# Mutating a nanobody against a Methylobacterium QdtA cupin protein

The surface this nanobody covers is a patchwork of loops and strands that includes the target's N-terminus and mixes nonpolar side chains with a few charged ones. The target is a sugar 3,4-ketoisomerase QdtA cupin domain-containing protein from Methylobacterium.

Target sequence: MIYREIIEGADLVPQVVHSDARGNLVSFEEFGNVPFCPKRVFVIMSDRPGQDRGGHANSCDELISVISGAVTIEIDNGRTRSSVRLDSFDEALWIRAGILIVLKDFAPGTALVVCASERYEDTRHFDRPRMIVKRLVCPA

Starting nanobody sequence: QLQLVESGGGLVQAGGSLRLSCTASGSVLAMGWFRQGPGKEREFVAVIRWNTGSTYYVDSVKGRFTISRDNAKNTLYLQMNSLKSEDTAVYYCAAVGETNVREKYWGKGTRVTVSS

Co-folded model of the target and the binder:
């Protein structure tokens, strides 16, 4: 994979950031910046420090982008554990289905955009890693 | 379509050096090198983030190979030093374009043969 692999099933995906005097812009144009076909986008706003999130593996893929602040993401694929600090727009973390993650150590004012490959009602949660080998193919 | 053109492969004695080049026809977010040895699956060698210059290498080449880029020429390089027979492979340039990260672009490959 030409992305930066953290562990098997988790990669940092480069993102285009447009910067000018007004600030930064990251575009999700036709989701061309997302390495799978998303069915859902949601936002995590962390304005109350001290609360971890996650602790589950999902049945879907996710792309996690930090649009404000920073977060540490612990990653467990069932064989290897690692962590990564997301603190920049210009890369996003791609978590494959079945990878367990914990979001922790949110900086003040952190906001995350998450793209997911399944609708909420179709998503199962597992309390341990369950690597899923095959994925949906995005329509061309 | 983003096109990638590699060059610089050849025959070199063990302990020698070789420099690979790859020119991209359009804008990229990252470029890297992969290789496929005889009877082996294609494996990751190195990648560079185009905007930041951040690099990452497979452990087996750390300290011997250096990935770099020239933004003005839209060209990726791989400097390979202290070559070993196990480095013998077809080396492929790869890229992620700016418009769709799902589209993976590959060069045709350039052969590197390390003789003992």
């Amino acid at each position: 994979m030409i992305y930066r692999e953290i562990i098997e099933g988790a990669d940092l995906v480069p993102q285009v950031v447009h910067s000018d005097a007004r600030g930064n812009l990251v575009s999700f144009e036709e989701f061309g910046n997302v390495p799978f076909c998303p069915k859902r986008v949601f936002v995590i706003m962390s304005d109350r420090p001290g609360q971890d999130r996650g602790g589950h593996a999902n049945s879907c893929d996710e792309l996690i982008s930090v649009i404000s602040g920073a977060v540490t993401i612990e990653i467990d694929n069932g064989r290897t554990r690692s962590s990564v600090r997301l603190d920049s727009f210009d890369e996003a973390l791609w978590i494959r289905a079945g990878i367990l993650i914990v979001l922790k150590d949110f900086a003040p004012g952190t906001a995350l955009v998450v793209c997911a490959s399944e609708r909420y009602e179709d998503t199962r949660h597992f309390d341990r890693p369950r690597m899923i080998v095959k994925r949906l193919v995005c329509p061309a | 379509q983003l096109q990638l053109v590699e060059s610089g492969g050849g025959l070199v004695q063990a302990g020698g050096s070789l420099r690979l080049s790859c020119t991209a026809s359009g804008s990229v977010l990252a470029m890297g090198w992969f290789r496929q040895g005889p009877g082996k699956e294609r494996e990751f060698v190195a990648v560079i983030r185009w905007n930041t210059g951040s690099t990452y290498y497979v452990d087996s080449v750390k300290g011997r190979f250096t990935i770099s880029r020239d933004n003005a020429k839209n060209t990726l390089y791989l400097q390979m030093n202290s070559l070993k027979s196990e480095d013998t492979a077809v080396y492929y340039c790869a890229a992620v374009g700016e418009t769709n990260v799902r589209e993976k672009y590959w060069g045709k490959g350039t052969r590197v043969t390390v003789s003992s």

All structures and binding effects here come from computation, not experiment. Residues are numbered sequentially along each chain, without an antibody numbering scheme. Every mutation is in the binder, and each mutant is compared with the parent sequence, meaning the best design so far.

## Asparagine 100 to histidine

Is predicted binding enhanced by changing asparagine 100 to histidine?

No, it is diminished. Asn100 only grazes the target's Gly32, and the mutant cannot be placed reliably on the target. The bulkier ring may fit poorly beside that loop.

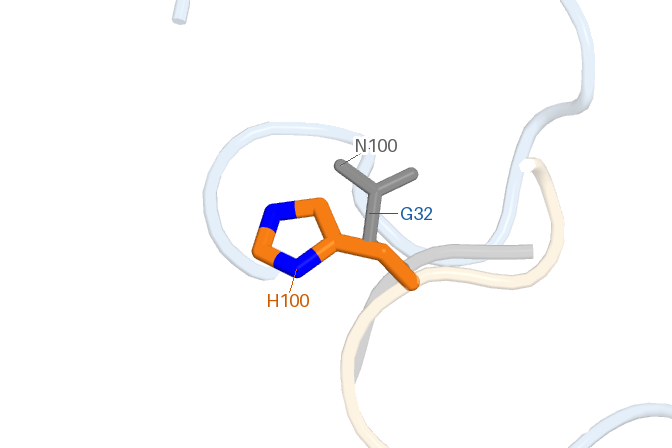
Asparagine 100 (gray) to histidine (orange), with the target's Gly32 in blue. The close-ups each come from a single predicted structure, whose polar contacts are dashed; a bond that most other predictions lack is treated as absent in the text.

## Lysine 104 to glutamate

Would lysine 104 to glutamate make the binder better?

Probably not; it looks unchanged, so lysine stays. Both side chains rest against the target's Met1. Glutamate adds a hydrogen bond to the backbone of target Ile2, but the binder's Phe34 loses contact with Met1, and these effects may cancel.

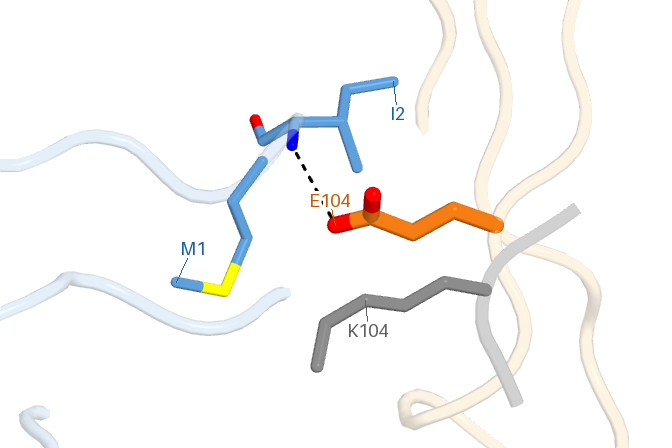
Lysine 104 to glutamate, with the target's Met1 and Ile2.

## Tyrosine 56 to asparagine

Should tyrosine 56 to asparagine be considered a downgrade from the parent sequence?

Yes, a predicted downgrade. Tyr56 lies against the target's Arg4, whereas the mutant has no dependable binding arrangement. An aromatic ring offers arginine a broad surface that the small amide probably cannot replace.

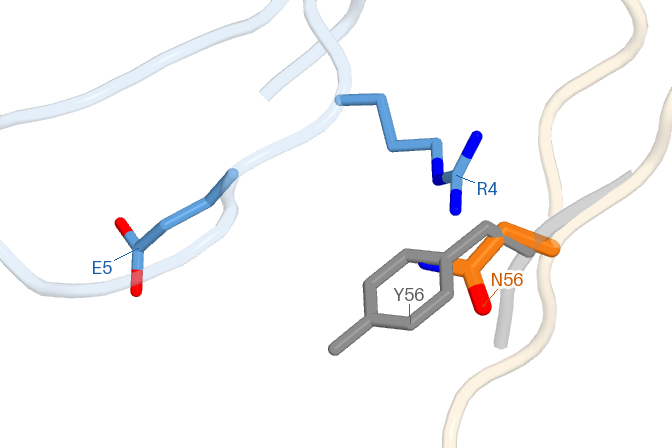
Tyrosine 56 to asparagine, with the target's Arg4 and Glu5.

## Arginine 102 to isoleucine

If the parent sequence acquires arginine 102 to isoleucine, which way does predicted binding move?

Downward, most likely. Arg102 hydrogen-bonds to the target backbone at Phe31, Val34 and Phe36 and leans on the target's Pro35 and Cys138. The mutant's placement is uncertain, but an isoleucine side chain cannot donate those hydrogen bonds, a plausible cause of the decline.

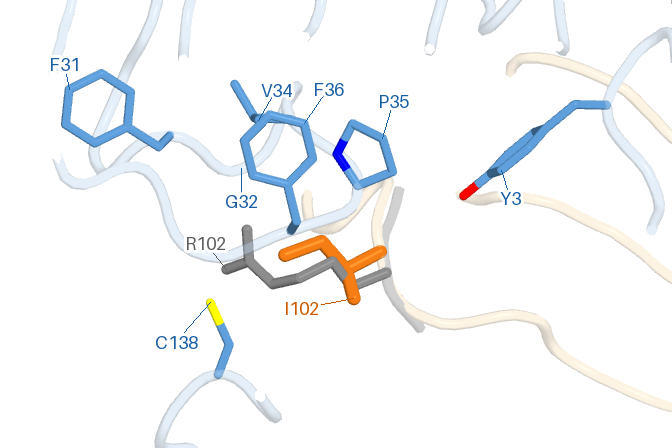
Arginine 102 to isoleucine, overlaid on the parent's pose, with target residues including Phe31, Val34, Pro35 and Phe36.

## Serine 54 to arginine

Does serine 54 to arginine leave the nanobody binding better or worse?

Better, by prediction, and the mutation is carried forward. Ser54 has no consistent partner, while the long, positive arginine forms salt bridges with the target's Asp90 and Glu91. This charge pairing probably drives the gain.

Other contacts shift too. The binder's Ala30 meets target Pro14, its Arg49 hydrogen-bonds to the backbone of target Leu12, and its Tyr56 hydrogen-bonds to target Glu91. Its Glu98 eases away from target Val16.

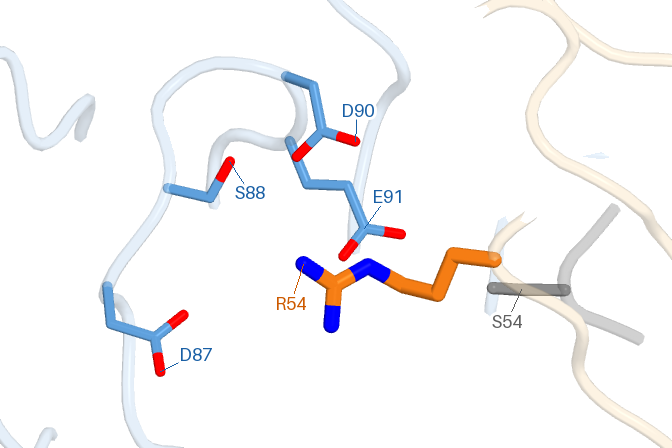
Serine 54 to arginine, with the target's Asp87, Ser88, Asp90 and Glu91.

## Valine 101 to alanine

Is valine 101 to alanine harmful or helpful to the complex?

It is predicted to be very harmful. Val101 nestles among the target's Val13, Asn33, Val34 and Pro35, with backbone hydrogen bonds to the target's Tyr3 and Gly32. No trustworthy complex emerges with alanine, which probably leaves this niche underfilled.

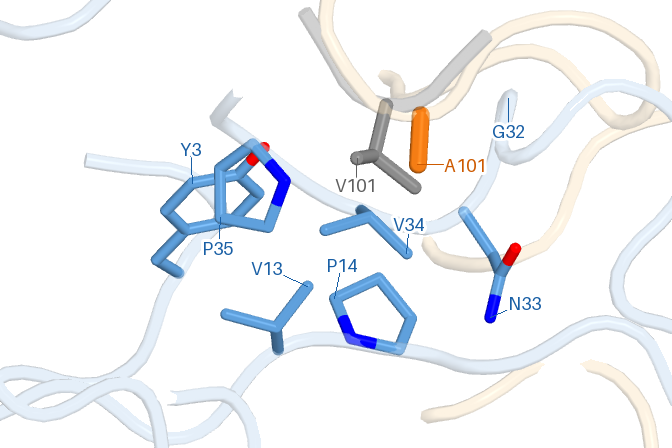
Valine 101 to alanine, with target residues including Val13, Asn33, Val34 and Pro35.

## Alanine 95 to aspartate

Does alanine 95 to aspartate enhance binding?

No, computed binding is greatly diminished. Ala95 only brushes the target's Ile2, and the mutant finds no clear position, so contacts alone do not explain the loss. A charge at the base of the binder's third antigen-binding loop may disturb its shape.

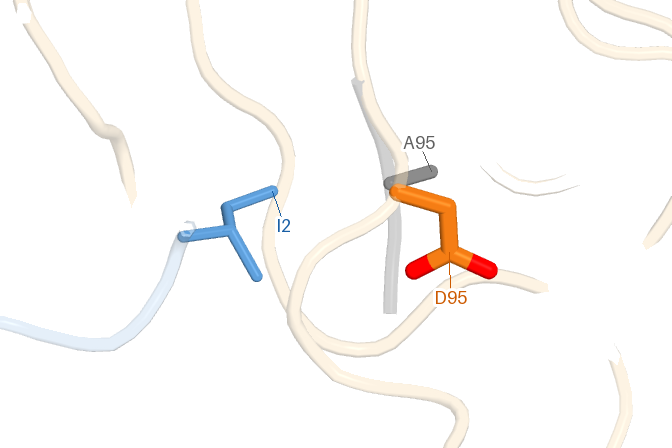
Alanine 95 to aspartate, overlaid on the parent's pose, with the target's Ile2.

## Glutamate 98 to valine

Would glutamate 98 to valine improve the binder?

Probably not; predicted binding looks unchanged, and glutamate stays. Both residues make only glancing contact with the target's Val16. A nonpolar side chain suits that neighbour in principle, but apparently comes too little into contact to benefit.

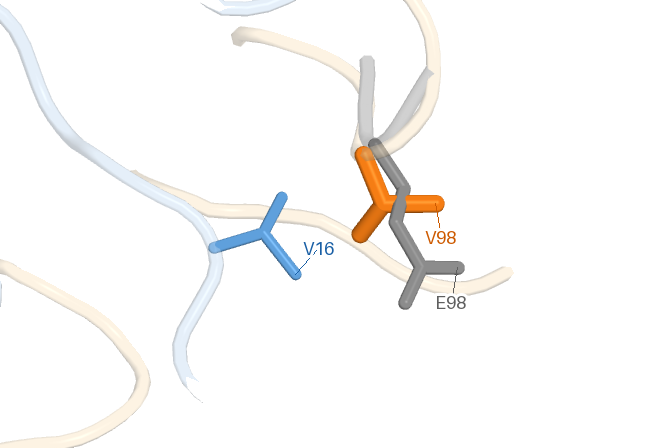
Glutamate 98 to valine, with the target's Val16.

## Glycine 32 to tyrosine

Should glycine 32 to tyrosine count as a downgrade?

Yes, a large one in the prediction. The binder's Gly32 scarcely reaches the target's Ile2, and the mutant cannot be positioned with confidence. With this parent sequence, the interface may have trouble accommodating a large ring.

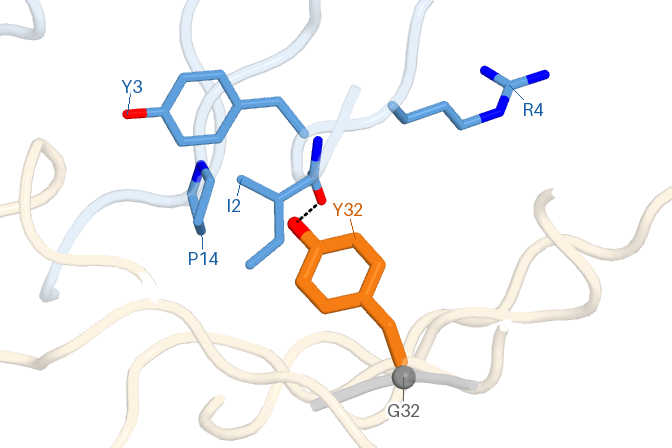
Glycine 32 to tyrosine, with the target's Ile2, Tyr3, Arg4 and Pro14.

## Arginine 54 to glutamate

Which way is binding expected to move with arginine 54 to glutamate?

Sharply downward. Arg54 forms salt bridges with the target's Asp90 and Glu91, and reversing its charge leaves no convincing complex. Glutamate would face like charges, so repulsion probably compounds the loss of the bridges.

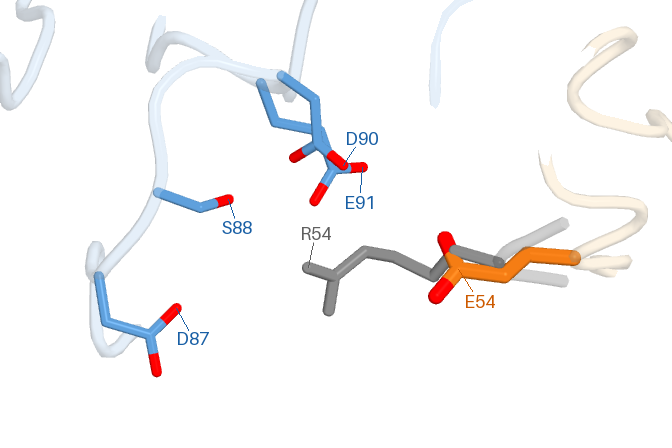
Arginine 54 to glutamate, with the target's Asp87, Ser88, Asp90 and Glu91.

## Valine 96 to aspartate

Does valine 96 to aspartate make modelled binding better or worse?

Far worse. Val96 sits against the target's Ile2 and Pro14, both nonpolar, while the mutant's arrangement is unresolved. Stripping water from a carboxylate without giving it a polar partner is costly, which is the likely problem here.

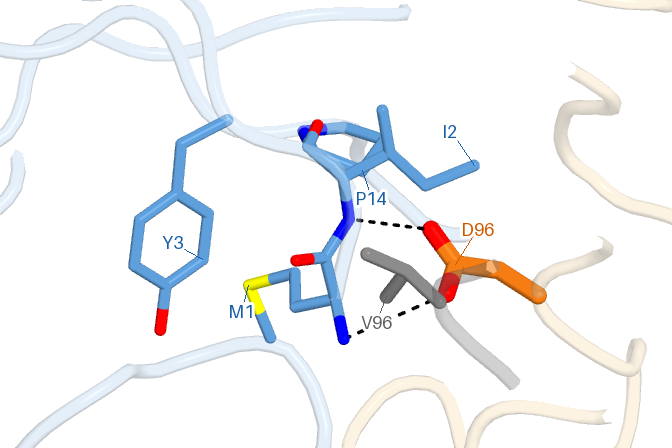
Valine 96 to aspartate, with the target's Met1, Ile2, Tyr3 and Pro14.

## Threonine 99 to serine

Does threonine 99 to serine harm or help the complex?

Neither; it is predicted to be roughly neutral and is not kept. Either residue just skims the target's Gly32, suggesting that threonine's extra methyl group contributes little.

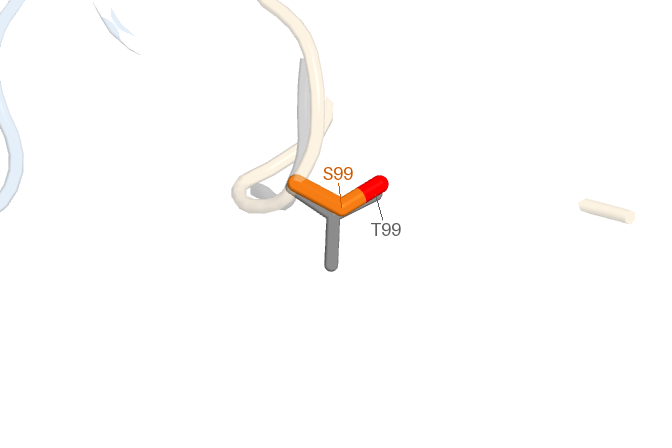
Threonine 99 to serine, with no target residue near enough to show.

## Asparagine 100 to serine

Is binding enhanced by asparagine 100 to serine?

No, computed binding is essentially unaltered, and asparagine stays. Serine keeps the same faint contact with the target's Gly32. Taken with the histidine mutant, this suggests that compact size matters more here than the amide itself.

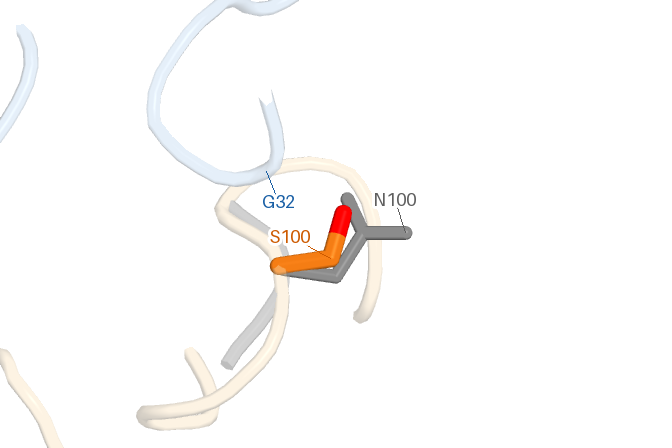
Asparagine 100 to serine, with the target's Gly32.

## Valine 101 to leucine

Would valine 101 to leucine make a better binder?

Probably not; the prediction is far worse. Valine fits against the target's Val13 and its loop from Gly32 to Pro35, but leucine yields no reliable fit. Since alanine also fares badly, the niche seems to select for valine's size and branching as well as its nonpolar character.

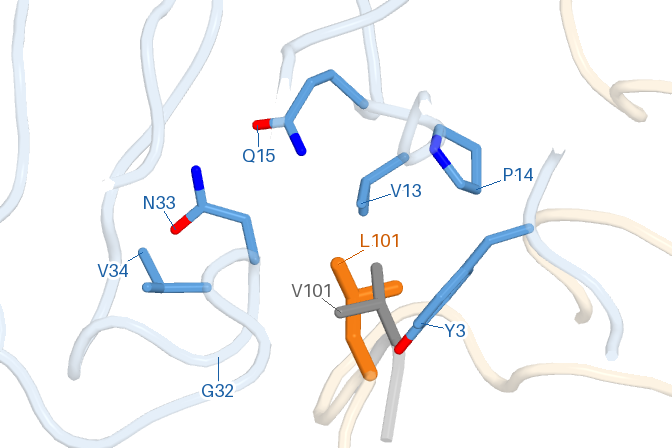
Valine 101 to leucine, with target residues including Tyr3, Val13, Asn33 and Val34.

## Arginine 49 to tyrosine

Is arginine 49 to tyrosine a downgrade from the parent sequence?

No, a predicted upgrade, and it joins Arg54 in the parent sequence. Arg49 contacts the target's Pro14, forms a salt bridge with its Glu91 and hydrogen-bonds to its Leu12 backbone. Tyrosine gives up the bridge and backbone bond, but lies against target Pro14, Asp90 and Glu91 and hydrogen-bonds to Glu91.

The binder's Arg54 also settles against both acids, although its Val47 loses contact with target Ile2 and its Val96 with target Pro14. With Arg54 already supplying positive charge, a ring bearing a hydroxyl may better suit this border between nonpolar and acidic surface.

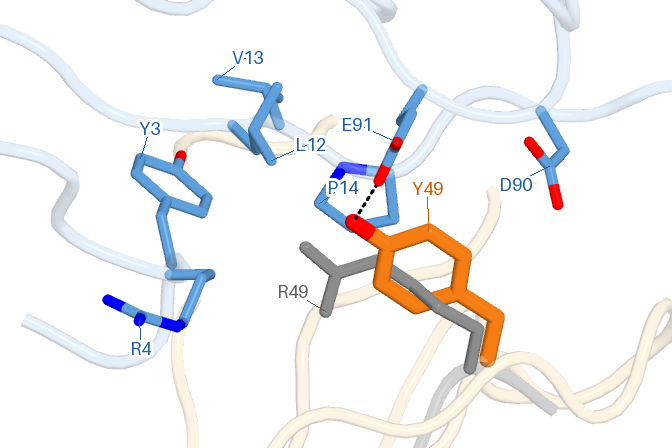
Arginine 49 to tyrosine, with target residues including Leu12, Pro14, Asp90 and Glu91.

## Lysine 104 to alanine

If the parent sequence takes on lysine 104 to alanine, where does predicted binding go?

Probably nowhere, so lysine remains. Lys104 now rests on the target's Met1 and Tyr3, whereas alanine only grazes its Ile2. The binder's Trp106 gains contact with Ile2 as its Phe34 loses Met1. With glutamate also tolerated, lysine appears dispensable.

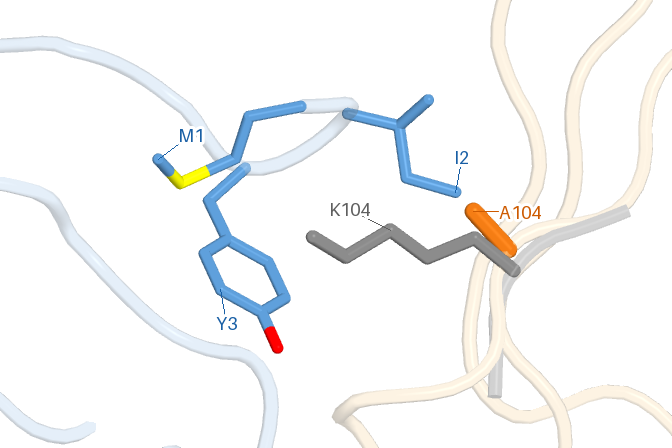
Lysine 104 to alanine, with the target's Met1, Ile2 and Tyr3.

## Arginine 102 to isoleucine, with Tyr49 and Arg54

In the current parent sequence, does arginine 102 to isoleucine leave binding better or worse?

Far worse, as computed. Isoleucine still touches the target's Pro35, but loses arginine's contact with target Cys138 and its hydrogen bonds to the target backbone at Val34 and Phe36. The binder's Arg54 also loses its salt bridge with target Glu91. Both tests of this mutation suggest that nonpolar contact cannot replace arginine's reach and hydrogen bonding.

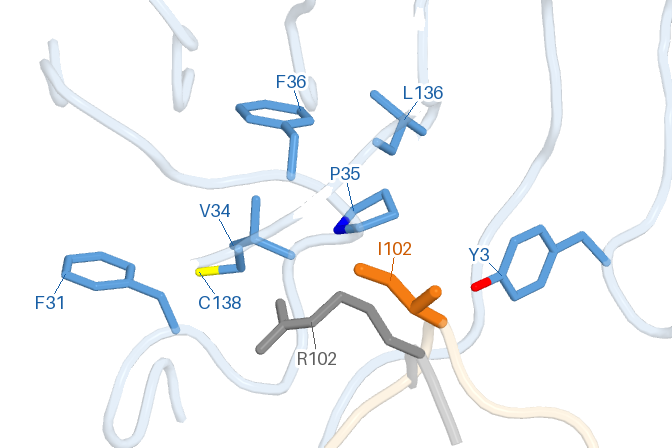
Arginine 102 to isoleucine, with target residues including Val34, Pro35, Phe36 and Cys138.

## Glycine 32 to tyrosine, with Tyr49 and Arg54

In the current parent sequence, is glycine 32 to tyrosine harmful or helpful?

Helpful, by prediction, and it is kept. Where glycine hardly meets the target's Ile2, tyrosine presses against both Ile2 and Tyr3. The binder's Val96 regains target Pro14 and its Trp106 reaches target Ile2. Its Phe34 loses target Met1, and its Arg54 lets go of target Glu91 while keeping the bridge to Asp90.

The earlier Tyr32 mutant, which fares very badly, differs only in having arginine at position 49. Tyr49 may allow the new ring to settle where Arg49 does not, though the contacts do not establish how.

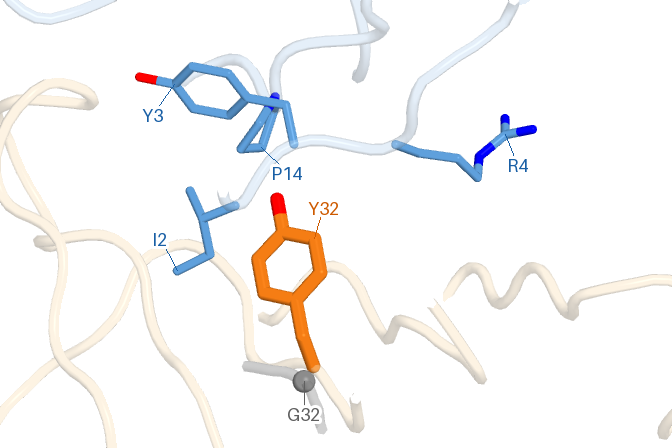
Glycine 32 to tyrosine, with the target's Ile2, Tyr3, Arg4 and Pro14.

## The mutations together

Which design comes out best?

It combines serine 54 to arginine, arginine 49 to tyrosine and glycine 32 to tyrosine. It is predicted to bind far better than the starting nanobody, with a confidently modelled interface.

Final sequence: QLQLVESGGGLVQAGGSLRLSCTASGSVLAMYWFRQGPGKEREFVAVIYWNTGRTYYVDSVKGRFTISRDNAKNTLYLQMNSLKSEDTAVYYCAAVGETNVREKYWGKGTRVTVSS

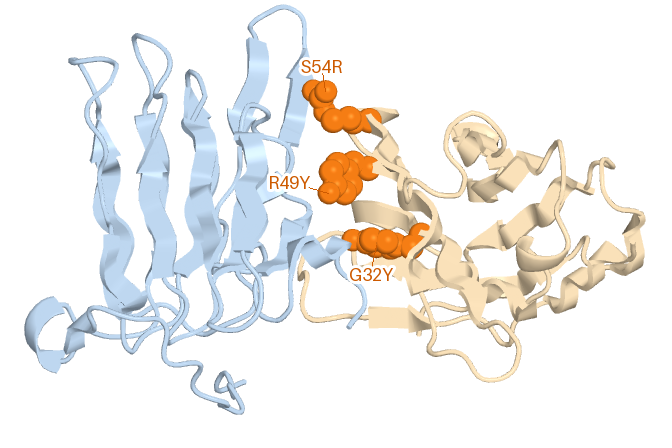
The final complex, with the target pale blue, the binder pale orange and the mutated side chains as orange spheres.

What does this target want from a binder?

The predictions favor nonpolar and aromatic cover for the target's Ile2, Tyr3 and Pro14, supplied by binder residues including Leu29, Tyr32, Phe34, Val96 and Trp106. Tyr32 is favored only in the design that also has Tyr49. At the target's acidic Asp90 and Glu91, they favor positive charge at binder position 54 and hydrogen-bonding tyrosines at 49 and 56, the latter also covering target Arg4. Along the target loop around Val34 and Pro35, they favor a closely fitting valine at binder position 101 and an arginine at 102 that reaches the target backbone.

In the binder, the predictions argue against acidic residues at 54, 95 and 96, shrinking or enlarging Val101, asparagine at 56, histidine at 100 and isoleucine at 102. Positions 98, 99 and 104 accept the mutations tried, as does 100 with serine, but none of those changes offers a predicted gain.